# Nanobody variants against an Asp23/Gls24 family protein

An exposed leucine marked the binding site on the target, an Asp23/Gls24 family envelope stress response protein from Bacillaceae. It sat near the end of a helix, beside a second leucine and a turn away from a pair of acidic residues. All structures and outcomes described here were computed, with designs judged at their predicted interface, and none was measured.

Target sequence: MKKSGKIMPKQNREVCRAVCAIVHANINENVFFQQSGVKTRISRLRRNAFADNGVIVELDQGYVKIKVYVDTIVGEYSILLNATELQKNLEEDIVLLTSFLPKEIDVIITGINVKKTQ

Starting nanobody: QVQLQESGGGLVQAGGSLRLSCAASGNISSPNGAGWYRQAPGKEREFVAGIAGSFTNYADSVKGRFTISRDNAKNTVYLQMNSLKPEDTAVYYCAARDYETGETYWGQGTQVTVSS

Structure prediction before any mutation:
């Protein structure tokens, strides 16, 4: 019987869903960013990855890797500093609410908007 | 300044129930992430449950027995603990985040003791 490399059990799937929900909550409350208006290039669920509306969560040998695709809102502020702050808030919130420590969190800027939508 | 205060701990027989409350004073932005942790003597602090918006998450050891909830009007987070076991004996800590400042606040803890 042949198995694919990594299989995501139901419990690991729940963790990935939890991480996505936490990331979306952080983006929704952030005044400098919003969810990307461009779909991610990785659109398929893999056995070791979960994608939802511009957030990709991968489990790599017990570690969580996250890619977050956002648009920045026009303003007088440093995009780099605010992206770094978002990374820090995501890490702390994920640790607090799931007890998982993310191995990496990449914030990817895909566009610039005048006003925060939705 | 933000302060968190846990209440509702105590001594209970195995199979019993307790409801913990964590009240925040001061200016915490709703709908912040909040959670419960516990620490038994000689062990590291461990995650019990977390809530943010409509999201909830539980440690495997408490799934189906514990329920986290919040009352945003009262700025209070709850942990309903049912079917308690001696293994649940610990000091329970609440934690909350203020997303505006990025700070995480911890309570002083409340003792829960489950006797057989």
């Amino acid at each position: 019987m042949k198995k694919s490399g990594k299989i995501m059990p139901k419990q690991n799937r729940e963790v990935c869903r939890a991480v996505c929900a936490i990331v979306h909550a952080n983006i929704n409350e952030n005044v400098f960013f919003q969810q990307s208006g461009v779909k991610t290039r990785i659109s398929r669920l893999r056995r070791n990855a979960f994608a939802d509306n511009g957030v990709i969560v991968e489990l790599d040998q017990g570690y969580v890797k996250i890619k977050v695709y956002v648009d920045t809102i026009v303003g007088e502020y440093s995009i780099l500093l605010n992206a770094t702050e978002l990374q820090k808030n995501l890490e702390e919130d994920i640790v607090l609410l799931t007890s998982f420590l993310p191995k990496e969190i990449d914030v990817i800027i895909t566009g610039i908007n005048v006003k925060k939508t939705q | 300044q933000v302060q968190l205060q846990e209440s509702g701990g105590g001594l209970v027989q195995a199979g019993g129930s307790l409801r913990l409350s964590c009240a925040a004073s001061g200016n915490i932005s709703s709908p912040n992430g909040a959670g419960w942790y516990r620490q038994a003597p000689g062990k590291e602090r461990e995650f019990v449950a977390g809530i943010a918006g409509s999201f909830t998450n539980y440690a495997d050891s408490v799934k189906g027995r514990f329920t986290i909830s919040r009352d945003n009007a009262k700025n209070t987070v709850y942990l309903q603990m049912n079917s308690l076991k001696p293994e649940d004996t610990a000091v329970y800590y609440c934690a909350a985040r203020d997303y505006e400042t990025g700070e995480t606040y911890w309570g002083q803890g409340t003792q829960v003791t489950v006797s057989s």

Numbering is sequential along each chain and follows no antibody scheme. In the starting binder, framework residues Tyr37, Phe47 and Asn57 held the target from Val95 to Ser99, including that exposed Leu97. Phe55 in CDR2 lay against target Ala18, Ala21, Ile22 and Leu97, while Arg97 and Tyr99 in CDR3 faced the acidic patch.

## 1. Arginine 97 to lysine

Mutating arginine 97 to lysine in CDR3 was predicted to be very harmful. The arginine had formed salt bridges with target Glu92 and Asp93, hydrogen-bonded to Asn89 and rested against Leu96. With lysine, the binder could not be placed reliably. Positive charge alone was apparently insufficient, perhaps because lysine lacks arginine's broad, flat hydrogen-bonding group.

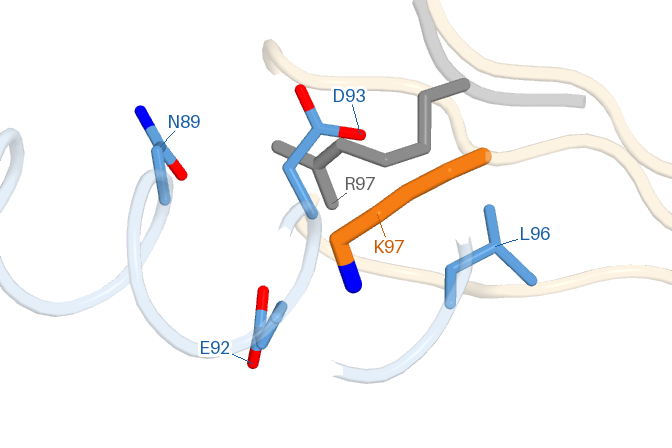
Arginine 97 to lysine, with the old side chain in gray, the new one in orange and target Asn89, Glu92, Asp93 and Leu96 in blue. Dashes in these pictures mark polar contacts in a single prediction; a bond that most other predictions lack is treated as absent in the text.

## 2. Serine 30 to glycine

Serine 30 to glycine in CDR1 was predicted to be harmless, but brought no gain and was not kept. Serine had only grazed target Glu29, so there was probably little to lose. Glycine made no lasting contact, and binder Arg97 lost its hydrogen bond to target Asn89.

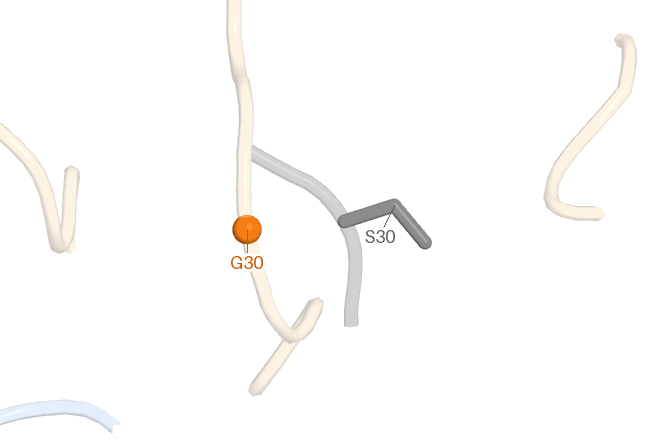
Serine 30 to glycine, with the old binder laid onto the new pose and no target residue close enough to draw.

## 3. Glycine 33 to methionine

With glycine 33 to methionine in CDR1, the nanobody was predicted to bind far worse. Glycine had lightly touched target Asp93, Leu96 and Leu97, whereas the variant had no dependable pose. A long side chain probably did not fit so close to the helix.

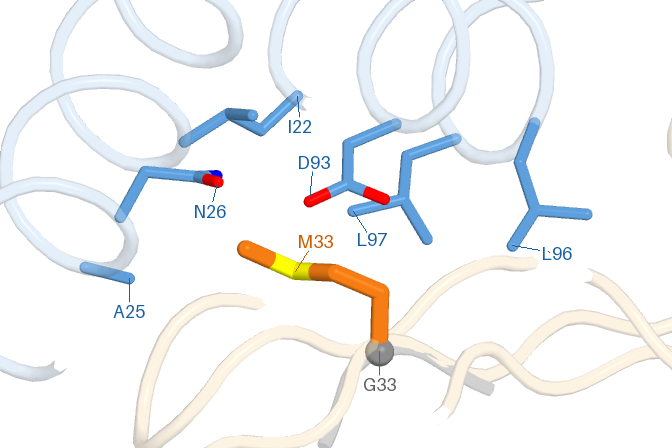
Glycine 33 to methionine among target Ile22, Ala25, Asn26, Asp93, Leu96 and Leu97.

## 4. Alanine 52 to leucine

Alanine 52 to leucine in CDR2 was predicted to be helpful, and this variant became the best design so far. Alanine had scarcely reached target Leu97, while leucine settled against Ile22, Ala25 and Leu97. The larger nonpolar side chain likely filled a hydrophobic space between the target's helices.

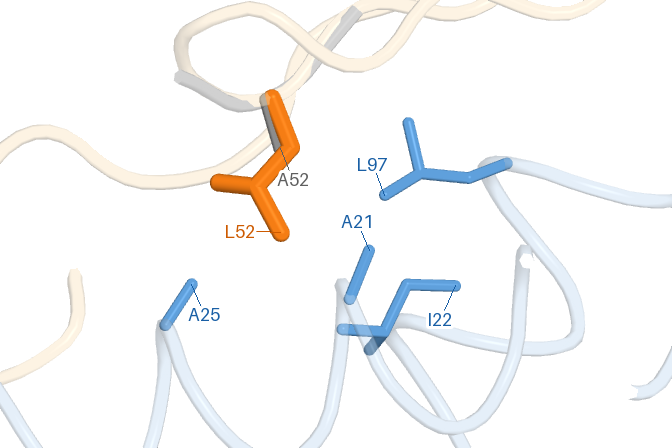
Alanine 52 to leucine beside target Ala21, Ile22, Ala25 and Leu97.

## 5. Arginine 97 to tyrosine

Arginine 97 to tyrosine was predicted to be very harmful and was dropped. Arginine's links to target Asn89, Glu92, Asp93 and Leu96 gave way to an uncertain pose. Tyrosine cannot form salt bridges, and in this version of the binder nothing seemed to compensate.

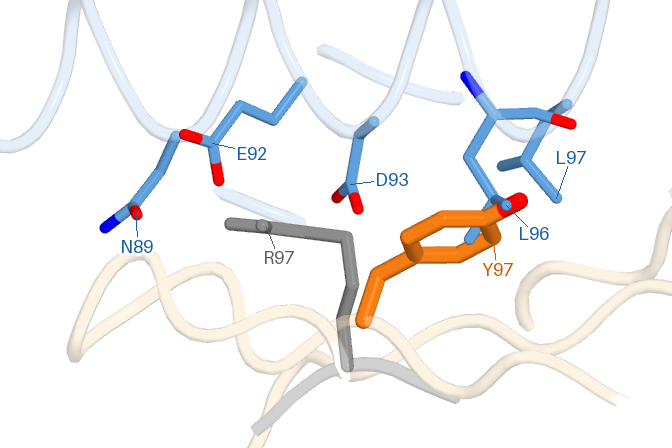
Arginine 97 to tyrosine, laid onto the earlier pose near target Asn89, Glu92, Asp93 and Leu96.

## 6. Positions 51, 55 and 95

This variant combined isoleucine 51 to valine and phenylalanine 55 to tryptophan in CDR2 with alanine 95 to valine in CDR3. It was predicted to bind worse. Tryptophan kept target Ala18 but exchanged Ala21 and Ile22 for Leu97 and Thr98, while position 51 still only brushed target Leu97. Binder Val95 pressed more closely on target Leu96, and binder Tyr37 lost its hydrogen bond to the target's Val95 backbone. Added bulk may have disturbed the fit, though no single mutation could be blamed.

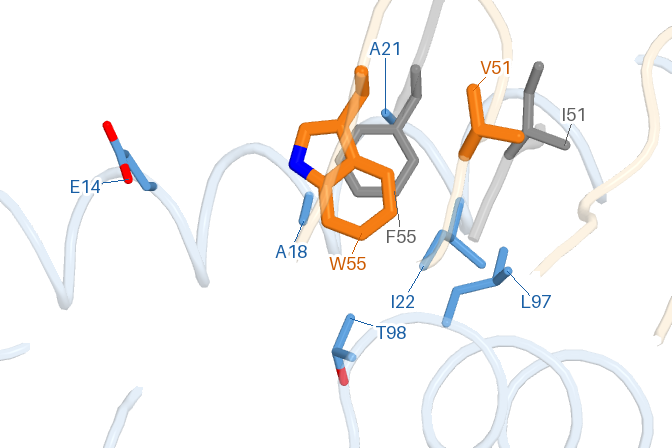
Phenylalanine 55 to tryptophan and isoleucine 51 to valine, near target Ala18, Ala21, Ile22, Leu97 and Thr98.

## 7. Positions 50, 51 and 104

Glycine 50 to lysine and isoleucine 51 to leucine in CDR2, with threonine 104 to serine in CDR3, were together predicted to be very harmful. Positions 50 and 51 had skimmed target Leu97, and position 104 target Glu92. Afterwards no reliable pose emerged. A long, charged lysine beside the target's leucine was a plausible cause, but it was not tested alone.

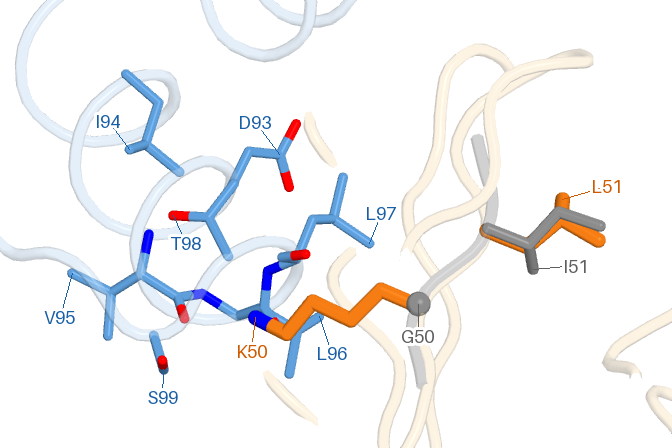
Glycine 50 to lysine and isoleucine 51 to leucine, laid onto the earlier pose beside target Asp93 through Ser99.

## 8. Threonine 104 to leucine

The variant with threonine 104 to leucine was predicted to bind worse. Threonine had grazed target Glu92, whereas leucine leaned on Leu96. Binder Arg97 meanwhile left target Leu96 and packed against Asn89, so the new hydrophobic contact may simply have displaced a more useful one.

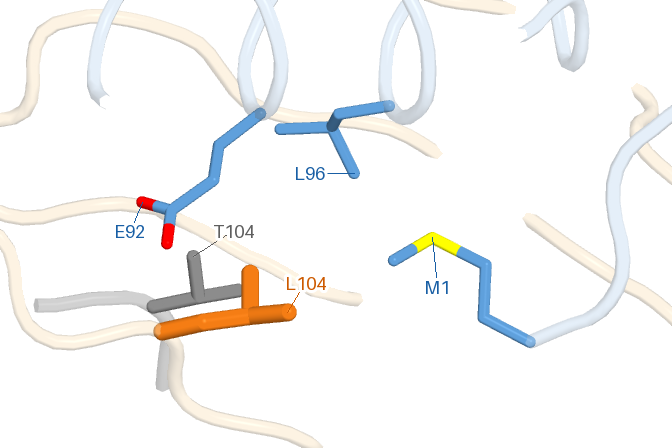
Threonine 104 to leucine with target Met1, Glu92 and Leu96.

## 9. Positions 30, 33 and 53

Serine 30 to arginine and glycine 33 to serine in CDR1, with glycine 53 to alanine in CDR2, were predicted to be helpful, and all were carried forward. Arg30 turned a faint contact with target Glu29 into a salt bridge. Ser33 hydrogen-bonded to target Asp93 and lay against Leu97, while Ala53 made no steady contact. Binder Phe55 regained target Leu97, although binder Phe47 and Tyr99 lost their packing against target Ser99 and Asn26, respectively. A positive charge and a small hydrogen-bond donor probably suited the acidic patch, but their contributions could not be separated.

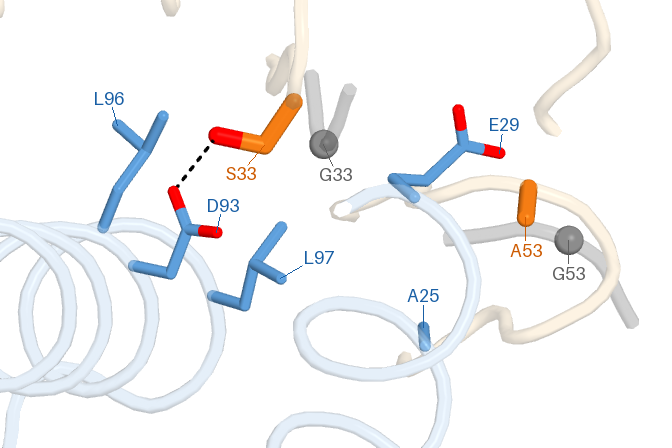
Glycine 33 to serine and glycine 53 to alanine, with target Ala25, Glu29, Asp93, Leu96 and Leu97.

## 10. Positions 33, 51 and 97

With serine 33 to asparagine, isoleucine 51 to valine and arginine 97 to asparagine, the binder was predicted to bind far worse. Asn33 kept the hydrogen bond to target Asp93 but no longer rested on Leu97, and Val51 changed little. Asn97 still lay against target Glu92 and Leu96 but lost the hydrogen bond to Asn89 and the salt bridge to Asp93. Its shorter reach may have contributed.

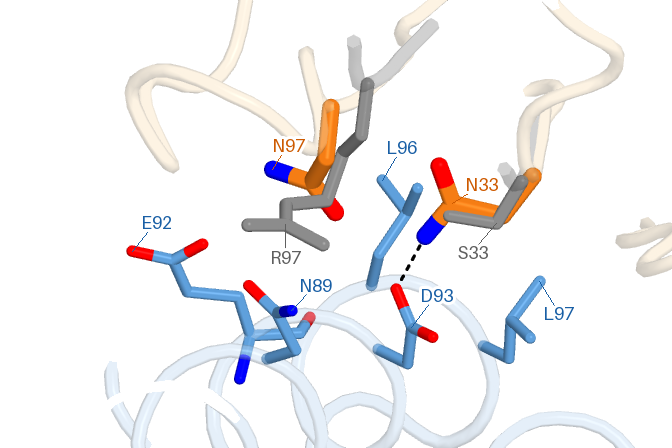
Arginine 97 to asparagine and serine 33 to asparagine, with target Asn89, Glu92, Asp93, Leu96 and Leu97.

## 11. Proline 31 to isoleucine

Proline 31 to isoleucine in CDR1 was predicted to be helpful and joined the best design so far. Neither residue steadily touched the target, but binder Tyr99 gained hydrogen bonds to the side chain and backbone of target Glu29. The effect seemed indirect: removing proline's rigid ring may have let the neighbouring loops settle differently.

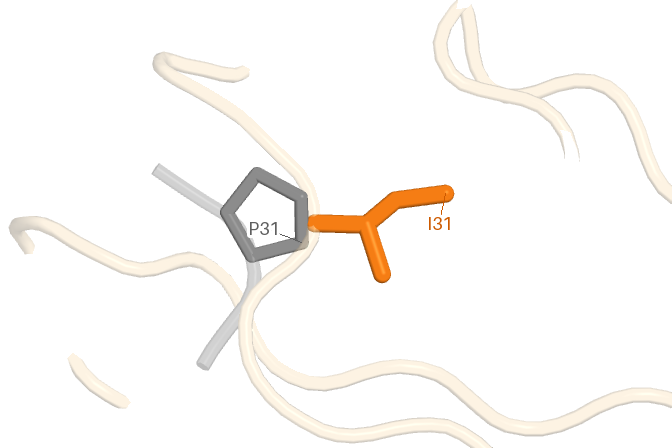
Proline 31 to isoleucine, with no target residue near enough to draw.

## 12. Positions 55, 97 and 101

Phenylalanine 55 to valine, arginine 97 to tyrosine and threonine 101 to leucine were predicted to be harmless overall, and were not adopted. Val55 retained only target Ala21, and Leu101 in CDR3 made no lasting contact. Tyr97 gave up the salt bridges but hydrogen-bonded to target Asn89 and lay against Asn89 and Glu92.

Elsewhere, binder Leu52 gained target Asp93, and binder Tyr99 gained target Asn26 and Asn89. Binder Arg30 lost its salt bridge, and Ser33 and Leu52 came off target Leu97. Gains and losses appeared to balance. Compared with variant 5, this suggested that tolerance for Tyr97 depended on the surrounding binder residues.

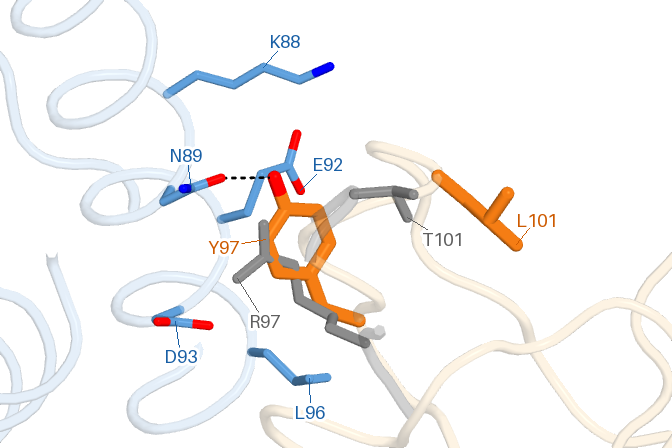
Arginine 97 to tyrosine and threonine 101 to leucine, with target Lys88, Asn89, Glu92, Asp93 and Leu96.

## 13. Positions 55, 97 and 98

This variant combined phenylalanine 55 to valine, arginine 97 to tyrosine and aspartate 98 to serine. It was predicted to bind better and became the best design so far. Val55 nestled against target Ala21, Ile22 and Ala25, and Tyr97 again engaged target Asn89 and Glu92. Binder Asn32 gained a hydrogen bond to target Glu29 as binder Tyr99 lost its bond to that residue's backbone. Ser33 and Leu52 again left target Leu97, with Leu52 reaching target Asn26 and Asp93.

Position 98 in CDR3 had no steady contact before or after. Removing a negative charge near an acidic surface might have helped, but variant 12 also differed at position 101, so the serine was not isolated.

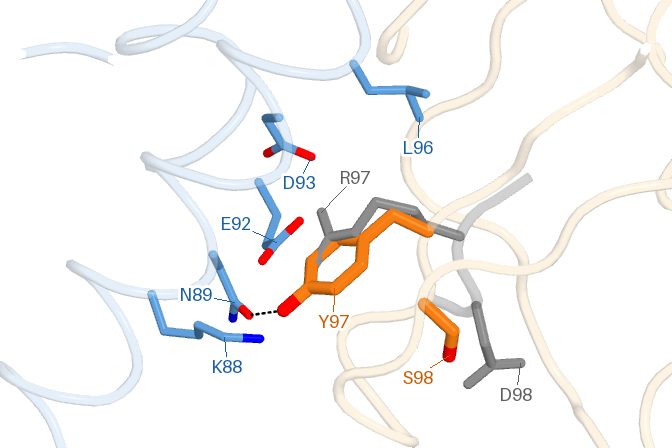
Arginine 97 to tyrosine and aspartate 98 to serine, with target Lys88, Asn89, Glu92, Asp93 and Leu96.

## 14. Glycine 50 to tyrosine

Glycine 50 to tyrosine was predicted to be very harmful. Where glycine had just brushed target Leu97, tyrosine met Ile22, Leu96 and Leu97 and hydrogen-bonded to Asp93. However, the pose shifted: binder Tyr37 lost its bond to the target's Val95 backbone, and binder Leu52 lost target Asn26 and Asp93. The ring seemed to gain its contacts by pushing the binder out of place.

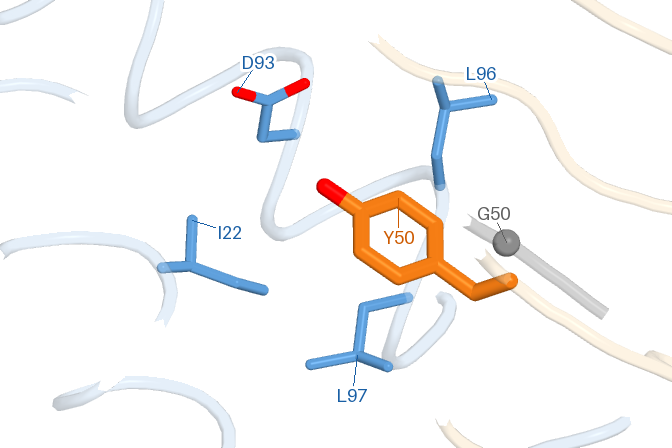
Glycine 50 to tyrosine with target Ile22, Asp93, Leu96 and Leu97.

## 15. Tyrosine 99 to histidine

Tyrosine 99 to histidine in CDR3 was predicted to be harmless, and tyrosine stayed. Histidine preserved the packing against target Asn89 and Asp93 and the hydrogen bond to Asp93, but not the bond to Asn26. Binder Leu52 traded target Asn26 for Leu97, while binder Asn32 and Val55 lost target Glu29 and Ala25, respectively. A smaller hydrogen-bonding ring apparently sufficed.

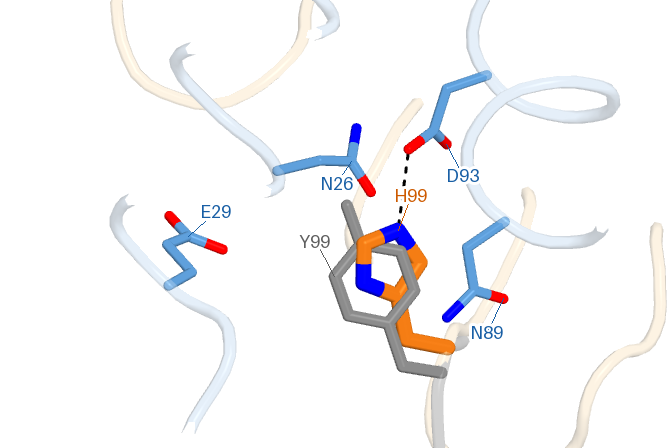
Tyrosine 99 to histidine with target Asn26, Glu29, Asn89 and Asp93.

## 16. Positions 53, 101 and 103

Alanine 53 to serine, threonine 101 to leucine and glutamate 103 to glutamine left predicted binding about the same and were not retained. Position 53 grazed target Glu29 before, and Ala25 as well afterwards, while the CDR3 positions 101 and 103 had no steady contact. Binder Tyr99 gained packing against target Glu29, but the mutations were probably too peripheral to matter.

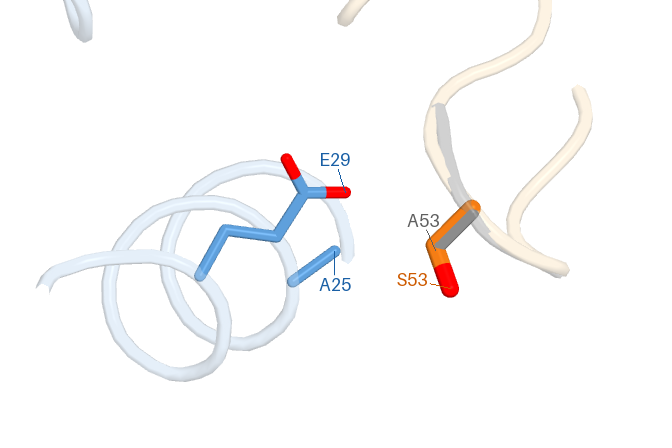
Alanine 53 to serine near target Ala25 and Glu29.

## 17. Positions 30, 96 and 102

Arginine 30 to tyrosine, with alanine 96 to methionine and glycine 102 to arginine in CDR3, was predicted to be neutral and was not kept. Tyr30 lost the salt bridge to target Glu29, while Arg102 formed one with target Glu85, so one charge pair may have replaced another. Met96, like alanine, hardly touched target Leu96.

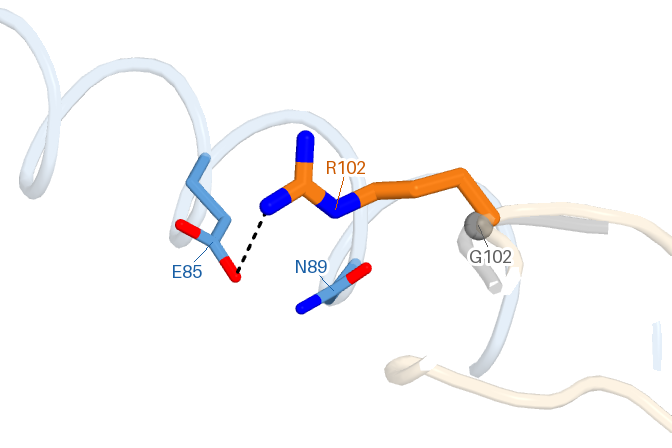
Glycine 102 to arginine with target Glu85 and Asn89.

## 18. Positions 50, 57 and 96

A variant carrying glycine 50 to leucine, asparagine 57 to tyrosine and alanine 96 to serine was predicted to bind far worse. It adopted a different pose, with Leu50 against target Leu97 and Ser96 only skimming target Leu96. Tyr57 lost asparagine's hydrogen bond to the target's Leu97 backbone. Crowding at position 50, the missing bond or both could have been responsible.

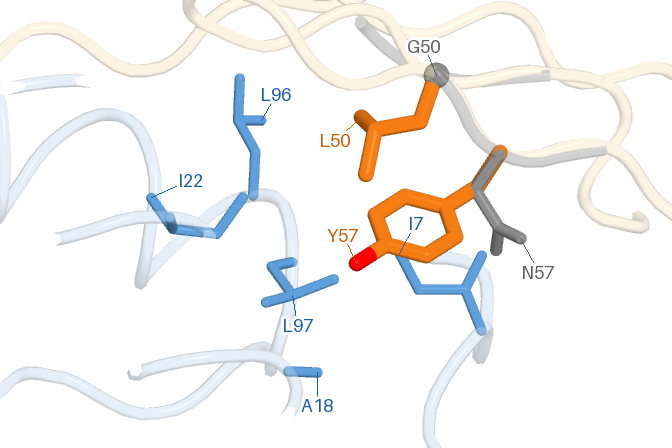
Asparagine 57 to tyrosine and glycine 50 to leucine, with the old binder laid onto the new pose near target Ile7, Ala18, Ile22, Leu96 and Leu97.

## 19. Glycine 50 to arginine

Glycine 50 to arginine was predicted to be very harmful. Glycine had sat just within reach of target Leu97, and with arginine the binder found no trustworthy placement. Variants with charged, aromatic and aliphatic residues here had all fared badly, which suggested a lack of room.

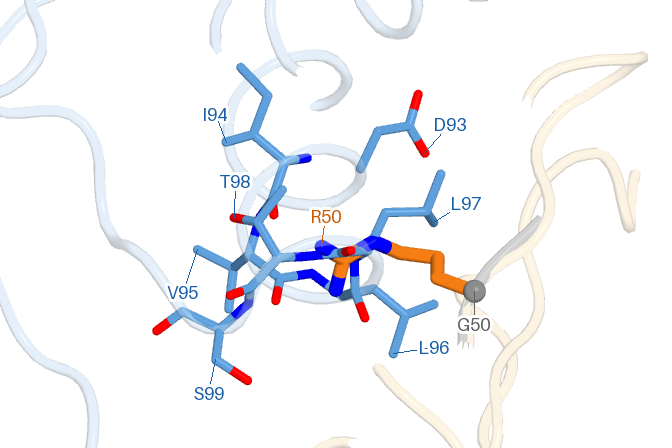
Glycine 50 to arginine, laid onto the earlier pose beside target Asp93 through Ser99.

## The final design

Variant 13 was the best overall. It had a confidently modelled interface and was predicted to bind far better than the start. It carried Arg30, Ile31 and Ser33 in CDR1, Leu52, Ala53 and Val55 in CDR2, and Tyr97 and Ser98 in CDR3.

Final sequence: QVQLQESGGGLVQAGGSLRLSCAASGNISRINSAGWYRQAPGKEREFVAGILASVTNYADSVKGRFTISRDNAKNTVYLQMNSLKPEDTAVYYCAAYSYETGETYWGQGTQVTVSS

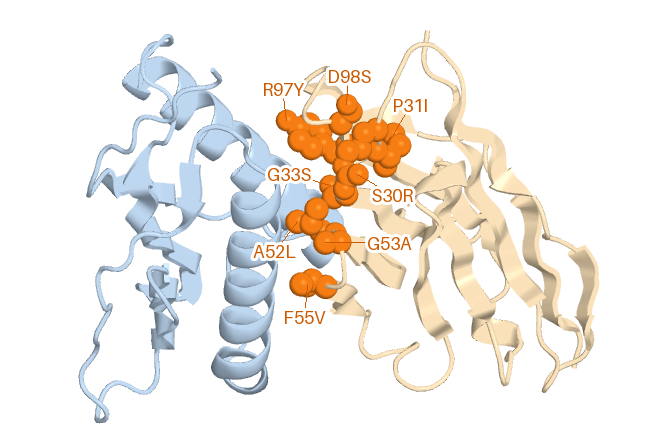
The whole final complex, with the target in pale blue, the binder in pale orange and side chains that differ from the start as orange spheres.

## What the target wanted from a binder

The predictions favored a close fit around the end of the helix bearing target Leu97. Binder Tyr37 and Asn57 hydrogen-bonded to its backbone, Phe47 covered the leucine, and Gly50 appeared to leave it room. Aliphatic side chains at binder positions 52 and 55 suited the nonpolar strip of target Ala21, Ile22 and Ala25, with the clearest evidence for Leu52.

Against target Asn26, Glu29, Asn89, Glu92 and Asp93, the predictions favored hydrogen-bond donors: binder Arg30, Asn32, a small Ser33, and tyrosine or histidine at 99. Position 97 did best with a long, flat side chain that reached target Asn89, either arginine or, only alongside other mutations, tyrosine. Isoleucine was preferred to proline at 31 despite making no steady contact.

The predictions disfavored replacing Gly50, as well as methionine at 33, lysine at 97 and leucine at 104. New contacts did not by themselves improve predicted binding, particularly when added bulk cost Tyr37 part of its hold on the target backbone.